# Binding a DUF3795 domain around its terminal leucine

The target, a bacterial DUF3795 domain-containing protein, ends in a leucine, which the starting design, an 87-residue helical minibinder, surrounded with hydrophobic side chains. Nothing was measured: every structure and outcome here is a computed prediction.

Target sequence: MDYIRMTAPCGLPCFACYLYLANEDPDMRALVSKELGIPPEKAVCKGCRDEGGKCSHLPMNCRVYPCADRRGISFCCDCPEFPCDFLQPYADNAKLWHNTKVFNLCLIKKMGLEHWAKTKAERVLRAYSCEKWRL

Starting binder: SKEYQEKVEEILAELKKRFLDNGLSEKTAKALVNNFDKEAAQPVHDLLEERKELMSEEQLEKLAVKFIRKQRDEFADLMLSVINSVR

The two are predicted to dock like this:
């Protein structure tokens, strides 16, 4: 797996993302379509970098991807403004897995991309799917 | 118990305050506290399961609080170390 290509500049693991997996899993696609309230044809994603921040499943275009692209950085943890609020548009909703961005970027910086991708990325993402995962 | 839950809430509030005191936005601090809450859950559960037949419930809760504080401090140290290194 090309983890640079398959990890968003904001730190979301596209390779483990439900929308990415939905490309090859019809049951996943149906579930994501239902949970997001969008047509099945929009309930997929090829990855943030392949989609250029213009993903069909989003109601509006991503602000992070074009910013990282303009600055010439692969990940927002390499930006002197890190961590900025572009990374946290959903901070008021604790259930949304999009809130993992800053945490993931810190881990990528500390552990390296490949080690994080193989050992932490999926577990961190999936913890938001289970309301019983809390202190 | 109610006492345990109050201590957990105190630990999370102290974590949020530490992030705010270090210049993080409200949104970022809130998100990181939520991440810690989810990250610490399984290790705490595993610890309690390992010790449940050796200790009373009161002893287990006190052990859990101590363990959570240690995990919180390590989490905060890691996050702030990376953030400060980039800025």

That leucine, L135, touched the binder's V8, F36, A40, V44 and I68. Binder helix 2 ran past the target's A94, F103 and Y128, while helix 3 covered its F82, P83, F103 and C106. Every edit was made in the binder and compared with the parent, the best design up to that point.

## Helix 3 and the start of helix 2

Trial 1, F75Y+V86A, changed residues that lay against the target's F103 and its C77 and F82, respectively. Predicted binding was about the same. Y75 still met F103 and A86 kept only F82, suggesting that the C77 contact was dispensable.

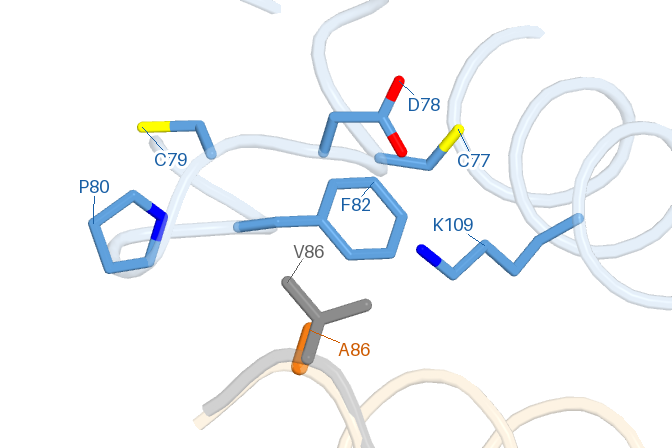
V86A near the target's C77 and F82, with the old side chain gray, the new one orange and target residues blue. Each close-up shows one of several predicted models, with close polar atoms joined by dashes; the description keeps to bonds found in a majority of the models.

In trial 2, K27A shortened a lysine that rested on the target's D85 and A91. The modelled interface held steady. Alanine only grazed the target's Q88 and A91, so the lysine probably contributed little.

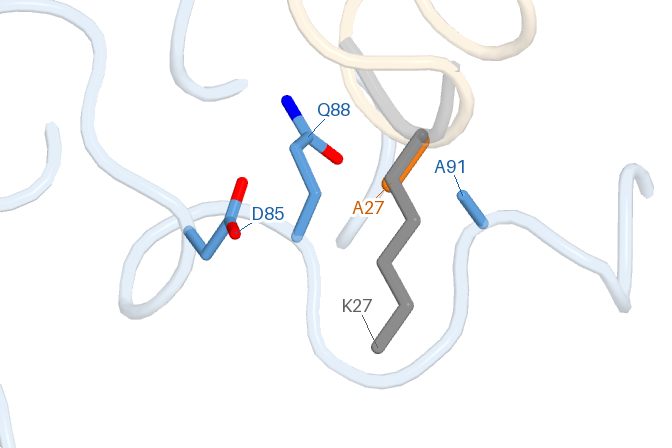
K27A beside the target's D85, Q88 and A91.

## The middle of helix 2

Trial 3 made N34S+N35D. N34 had touched the target's A94, while N35 lay on F103 and hydrogen-bonded to Y128 and the N99 backbone. Predicted binding was far weaker, and the binder could not be placed reliably. Aspartate may have put an unpaired charge in a sheltered spot, though the edits were not separated.

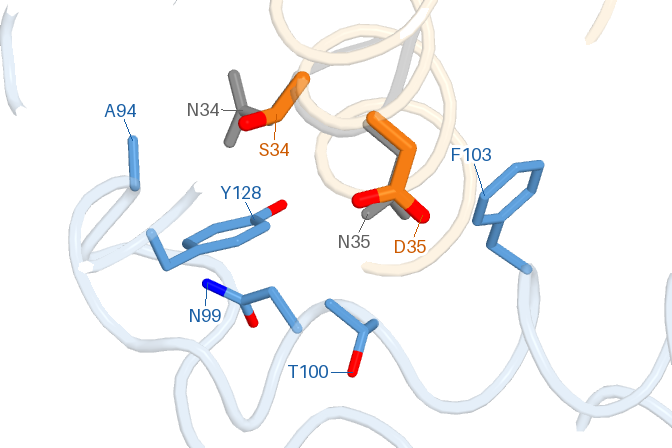
N34S+N35D laid onto the parent's pose, near the target's A94, N99, F103 and Y128.

Trial 4, L12Y+E39Q, altered a leucine that brushed the target's L135 and a glutamate that touched its F103 and formed a salt bridge with K120. Predicted affinity hardly moved. Y12 made no lasting contact and Q39 settled against the target's V124, so the salt bridge appeared unnecessary.

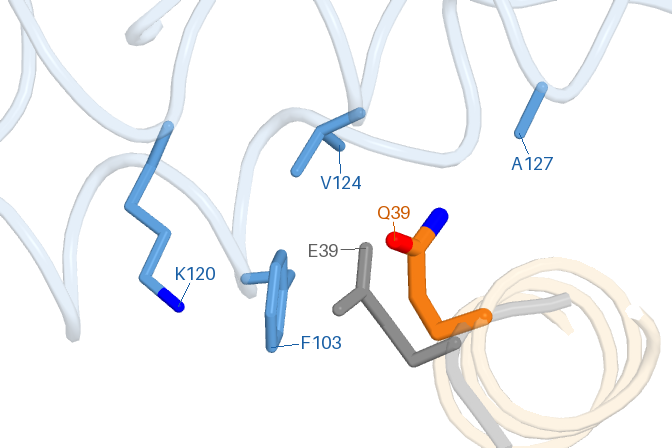
E39Q among the target's F103, K120 and V124.

## The face around the target's P83 and C106

I83V, in trial 5, trimmed a side chain touching the target's F82, P83 and C106. The variant matched the parent in silico. Valine lost C106 but kept both rings, which apparently sufficed.

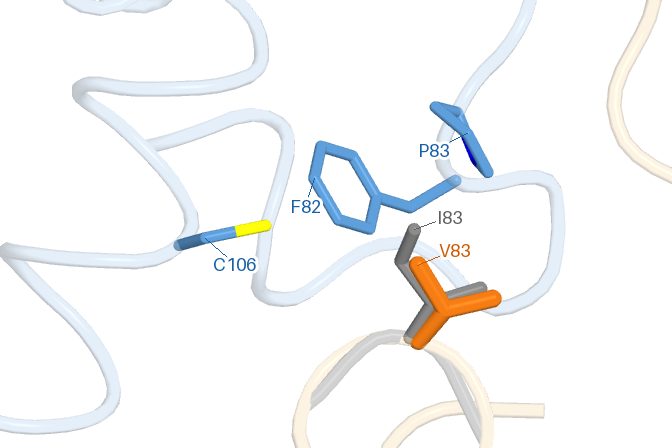
I83V against the target's F82, P83 and C106.

Trial 6 combined L24K+M79R, at a loop residue touching the target's P83 and a helix 3 residue lying on F103 and C106. The pair was predicted to destabilize the complex severely. No dependable pose emerged. Both edits brought positive charge to nonpolar surfaces, a likely cost, but either could have been responsible.

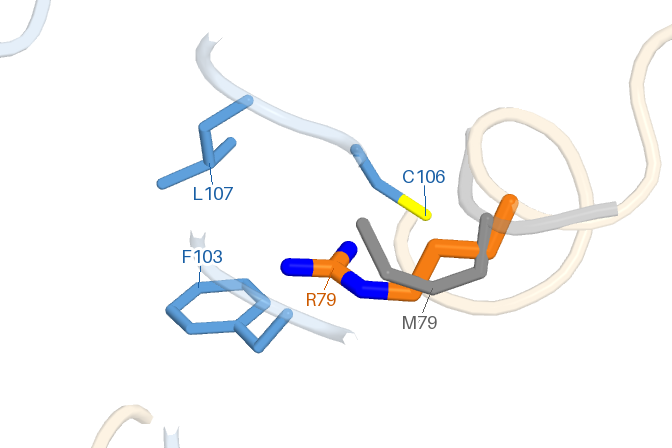
M79R laid onto the parent's pose, by the target's F103, C106 and L107.

In trial 7, T28S+F75A shrank a threonine that met the target's P83 and V102 and the ring that met its F103. Predicted binding was essentially unchanged. S28 skimmed the target loop around P83, and A75 had no persistent partner. With trial 1, this suggested that position 75 was undemanding.

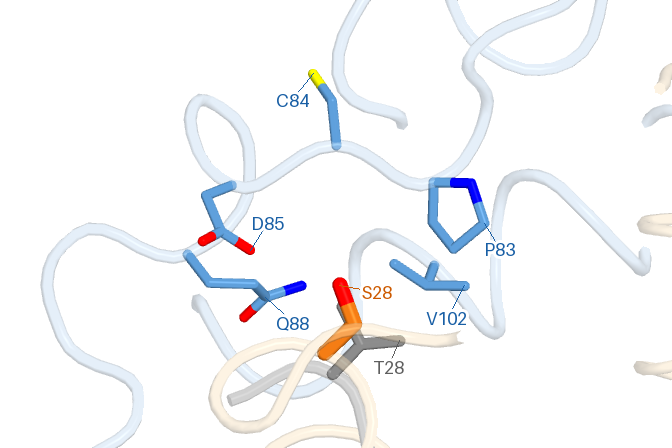
T28S near the target's P83, D85, Q88 and V102.

## The target's tail and its K110

Trial 8 made D21E+D37Q. D21 had no regular target contact, whereas D37 leaned on the target's R134 and hydrogen-bonded to the L135 backbone. The modelled interface neither improved nor deteriorated. E21 stayed clear and Q37 only brushed L135, implying that the aspartate's contacts were expendable.

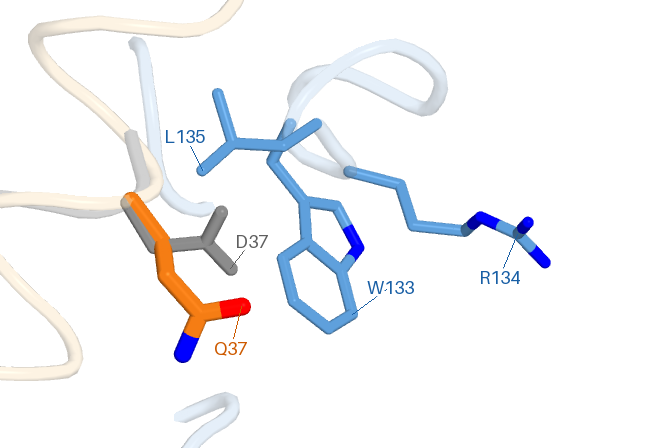
D37Q beside the target's W133, R134 and L135.

Trial 9, L78M, replaced a leucine resting on the target's K110. Predicted affinity stayed level. Methionine made the same contact, presumably because either side chain could cover the nonpolar stem of that lysine.

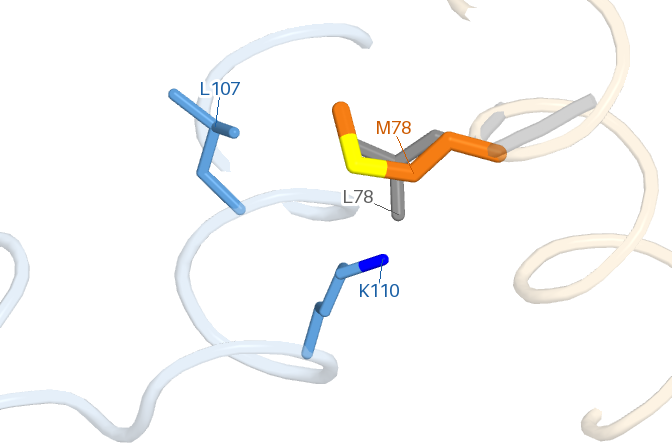
L78M next to the target's L107 and K110.

Trial 10 introduced Q42R where glutamine had lightly touched the target's W133. It underperformed the parent in silico by a wide margin, leaving no trustworthy pose. So faint a contact did not explain the loss. Repulsion from the target's K132 and R134 was one possibility.

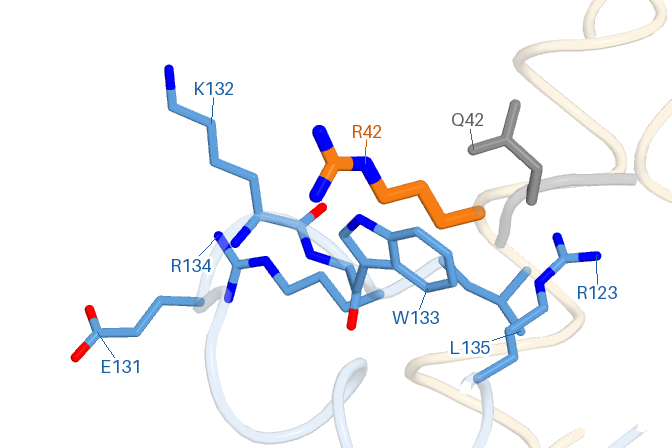
Q42R laid onto the parent's pose, near the target's R123, K132, W133 and R134.

In trial 11, D37Q+K38H revisited the aspartate by the target's R134 and L135 and replaced a lysine lying on its A127 and Y128. Predicted binding was stronger, and this design became the parent. Q37 met the target's W133 and L135. H38 sat against Y128 and W133 and hydrogen-bonded to the backbones of A94 and A127.

A compact ring with polar nitrogens plausibly suited these aromatic neighbours and backbone groups. D37Q had brought no gain in trial 8, which pointed toward histidine, although K38H was never tried alone.

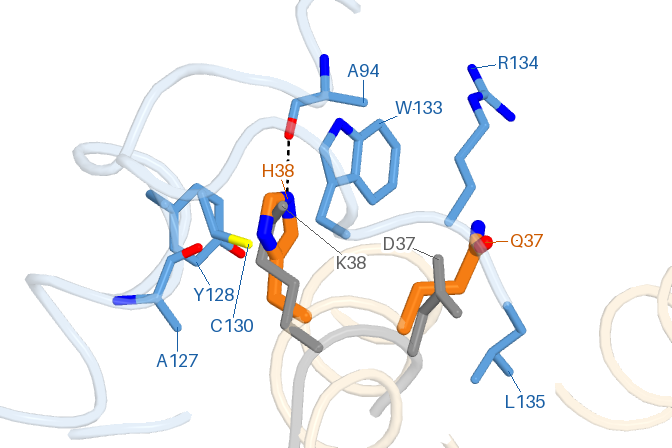
D37Q+K38H among the target's A94, A127, Y128, W133 and L135.

## From the target's A94 to its F103

Trial 12 paired N34S+H45E, changing the asparagine on the target's A94 and a histidine with no consistent target contact. The modelled interface improved, and both edits were carried forward. S34 hydrogen-bonded to the target's Y128 and A94 backbone, while E45 found no steady partner in this model.

A small hydroxyl may have fitted better, or glutamate may have complemented the target's basic tail; the trial could not distinguish these. Serine's success here also made N35D the likelier culprit in trial 3.

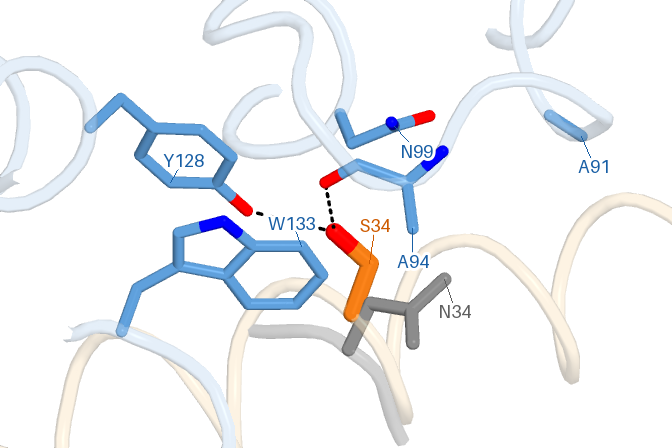
N34S near the target's A94, Y128 and W133.

Trial 13, M79I, exchanged the methionine lying on the target's F103 and C106. The edit was predicted to stabilize the complex and joined the parent. Isoleucine kept both partners, and the binder's L78 gained the target's L107, although S34's hydrogen bonds disappeared. A stiffer, branched side chain may have seated helix 3 more snugly. That reading also fitted the poor showing of the arginine-bearing variant in trial 6.

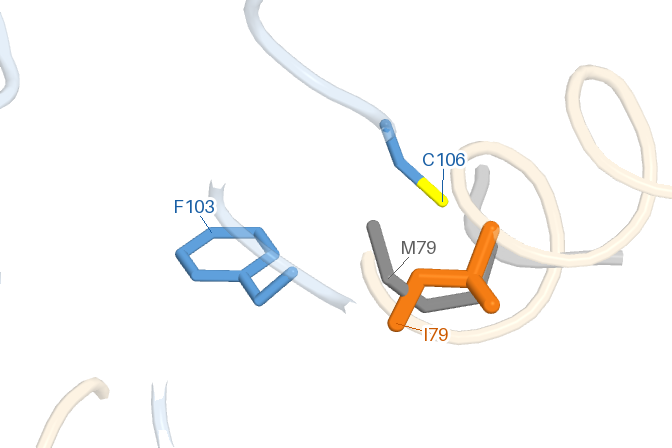
M79I against the target's F103 and C106.

In trial 14, S34I replaced the serine that now simply rested on the target's A94. Predicted affinity was lower. Isoleucine touched A94 and reached W133, but the binder's A31, N35 and L78 lost the target's N99, T100 and L107, respectively. Branched, nonpolar bulk may have nudged the binder aside where asparagine and serine had fitted.

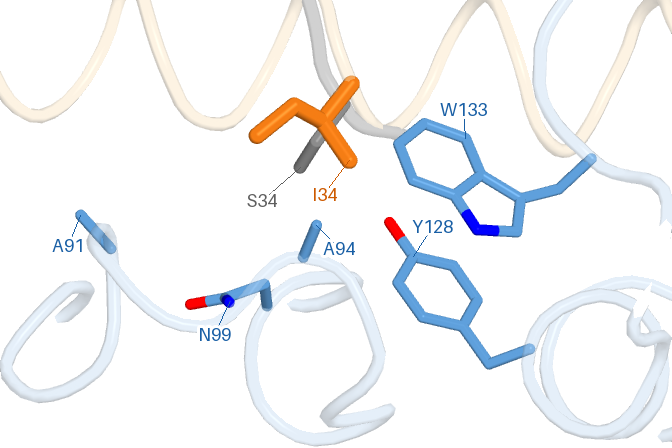
S34I near the target's A94, N99 and W133.

Trial 15, N35S, shortened an asparagine that lay against the target's T100 and F103 in this parent. It performed on a par with the parent in silico, and N35 stayed. Serine kept F103 and hydrogen-bonded to the target's N99 backbone, while its own backbone bonded to Y128. Unlike aspartate, it remained neutral and able to donate a side-chain hydrogen bond, which may have explained the tolerance.

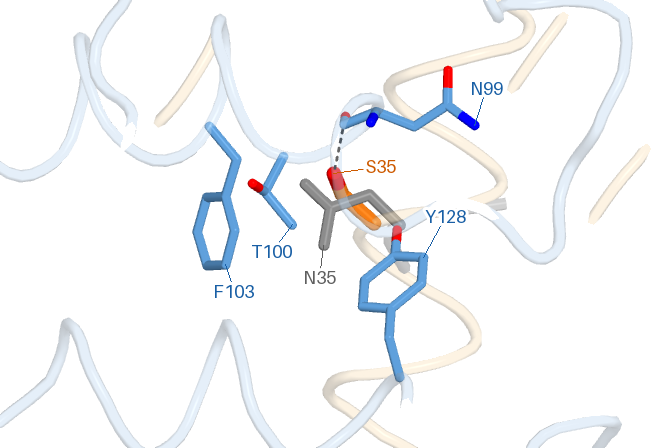
N35S among the target's N99, T100, F103 and Y128.

Trial 16 made E39P, where glutamate touched the target's F103 and now formed a salt bridge with R123. The modelled interface deteriorated sharply. Proline barely reached the target's A127, and the binder's Q37 lost its hold on W133 and L135. Since removing the charge had been tolerated in trial 4, the likelier cause was proline distorting helix 2, as it lacks the backbone NH that a helix relies on.

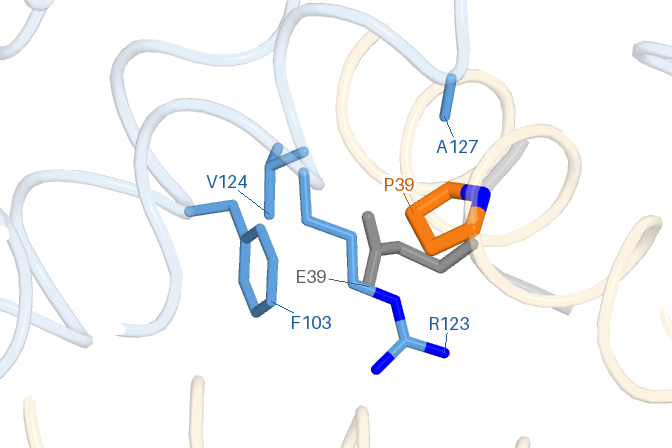
E39P near the target's F103, R123 and A127.

## What the target wants from a binder

The best design came from trial 13 and carried N34S+D37Q+K38H+H45E+M79I. Its predicted binding was far stronger than the starting design's, and its interface was modelled with confidence. In that final model, E45 formed a salt bridge with the target's K132.

Final binder: SKEYQEKVEEILAELKKRFLDNGLSEKTAKALVSNFQHEAAQPVEDLLEERKELMSEEQLEKLAVKFIRKQRDEFADLILSVINSVR

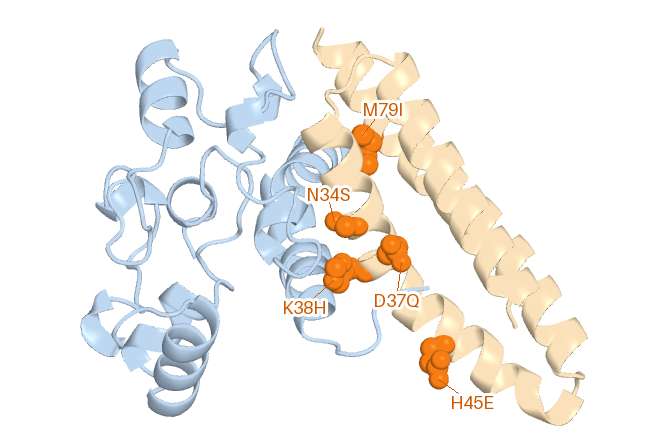
The final complex, with the target pale blue, the binder pale orange and side chains that differ from the start as orange spheres.

The predictions favored a hydrophobic helix 3 face over the target's F103 and C106, with isoleucine at binder position 79. On helix 2, they favored small, neutral polar residues at 34 and 35, and histidine at 38, accompanied by glutamine at 37, against the target's Y128 and W133. Glutamate at 45 arrived with serine at 34, so its own value remained uncertain. The binder's V8, F36, A40 and I68 still enclosed the target's L135, but were never edited.

Binder positions 27, 28, 75, 78, 83 and 86 tolerated the substitutions tried. The predictions argued against isoleucine at 34, proline at 39 and arginine at 42. Less certainly, because those edits came in pairs, they also disfavored aspartate at 35 and positive charge at 24 or 79.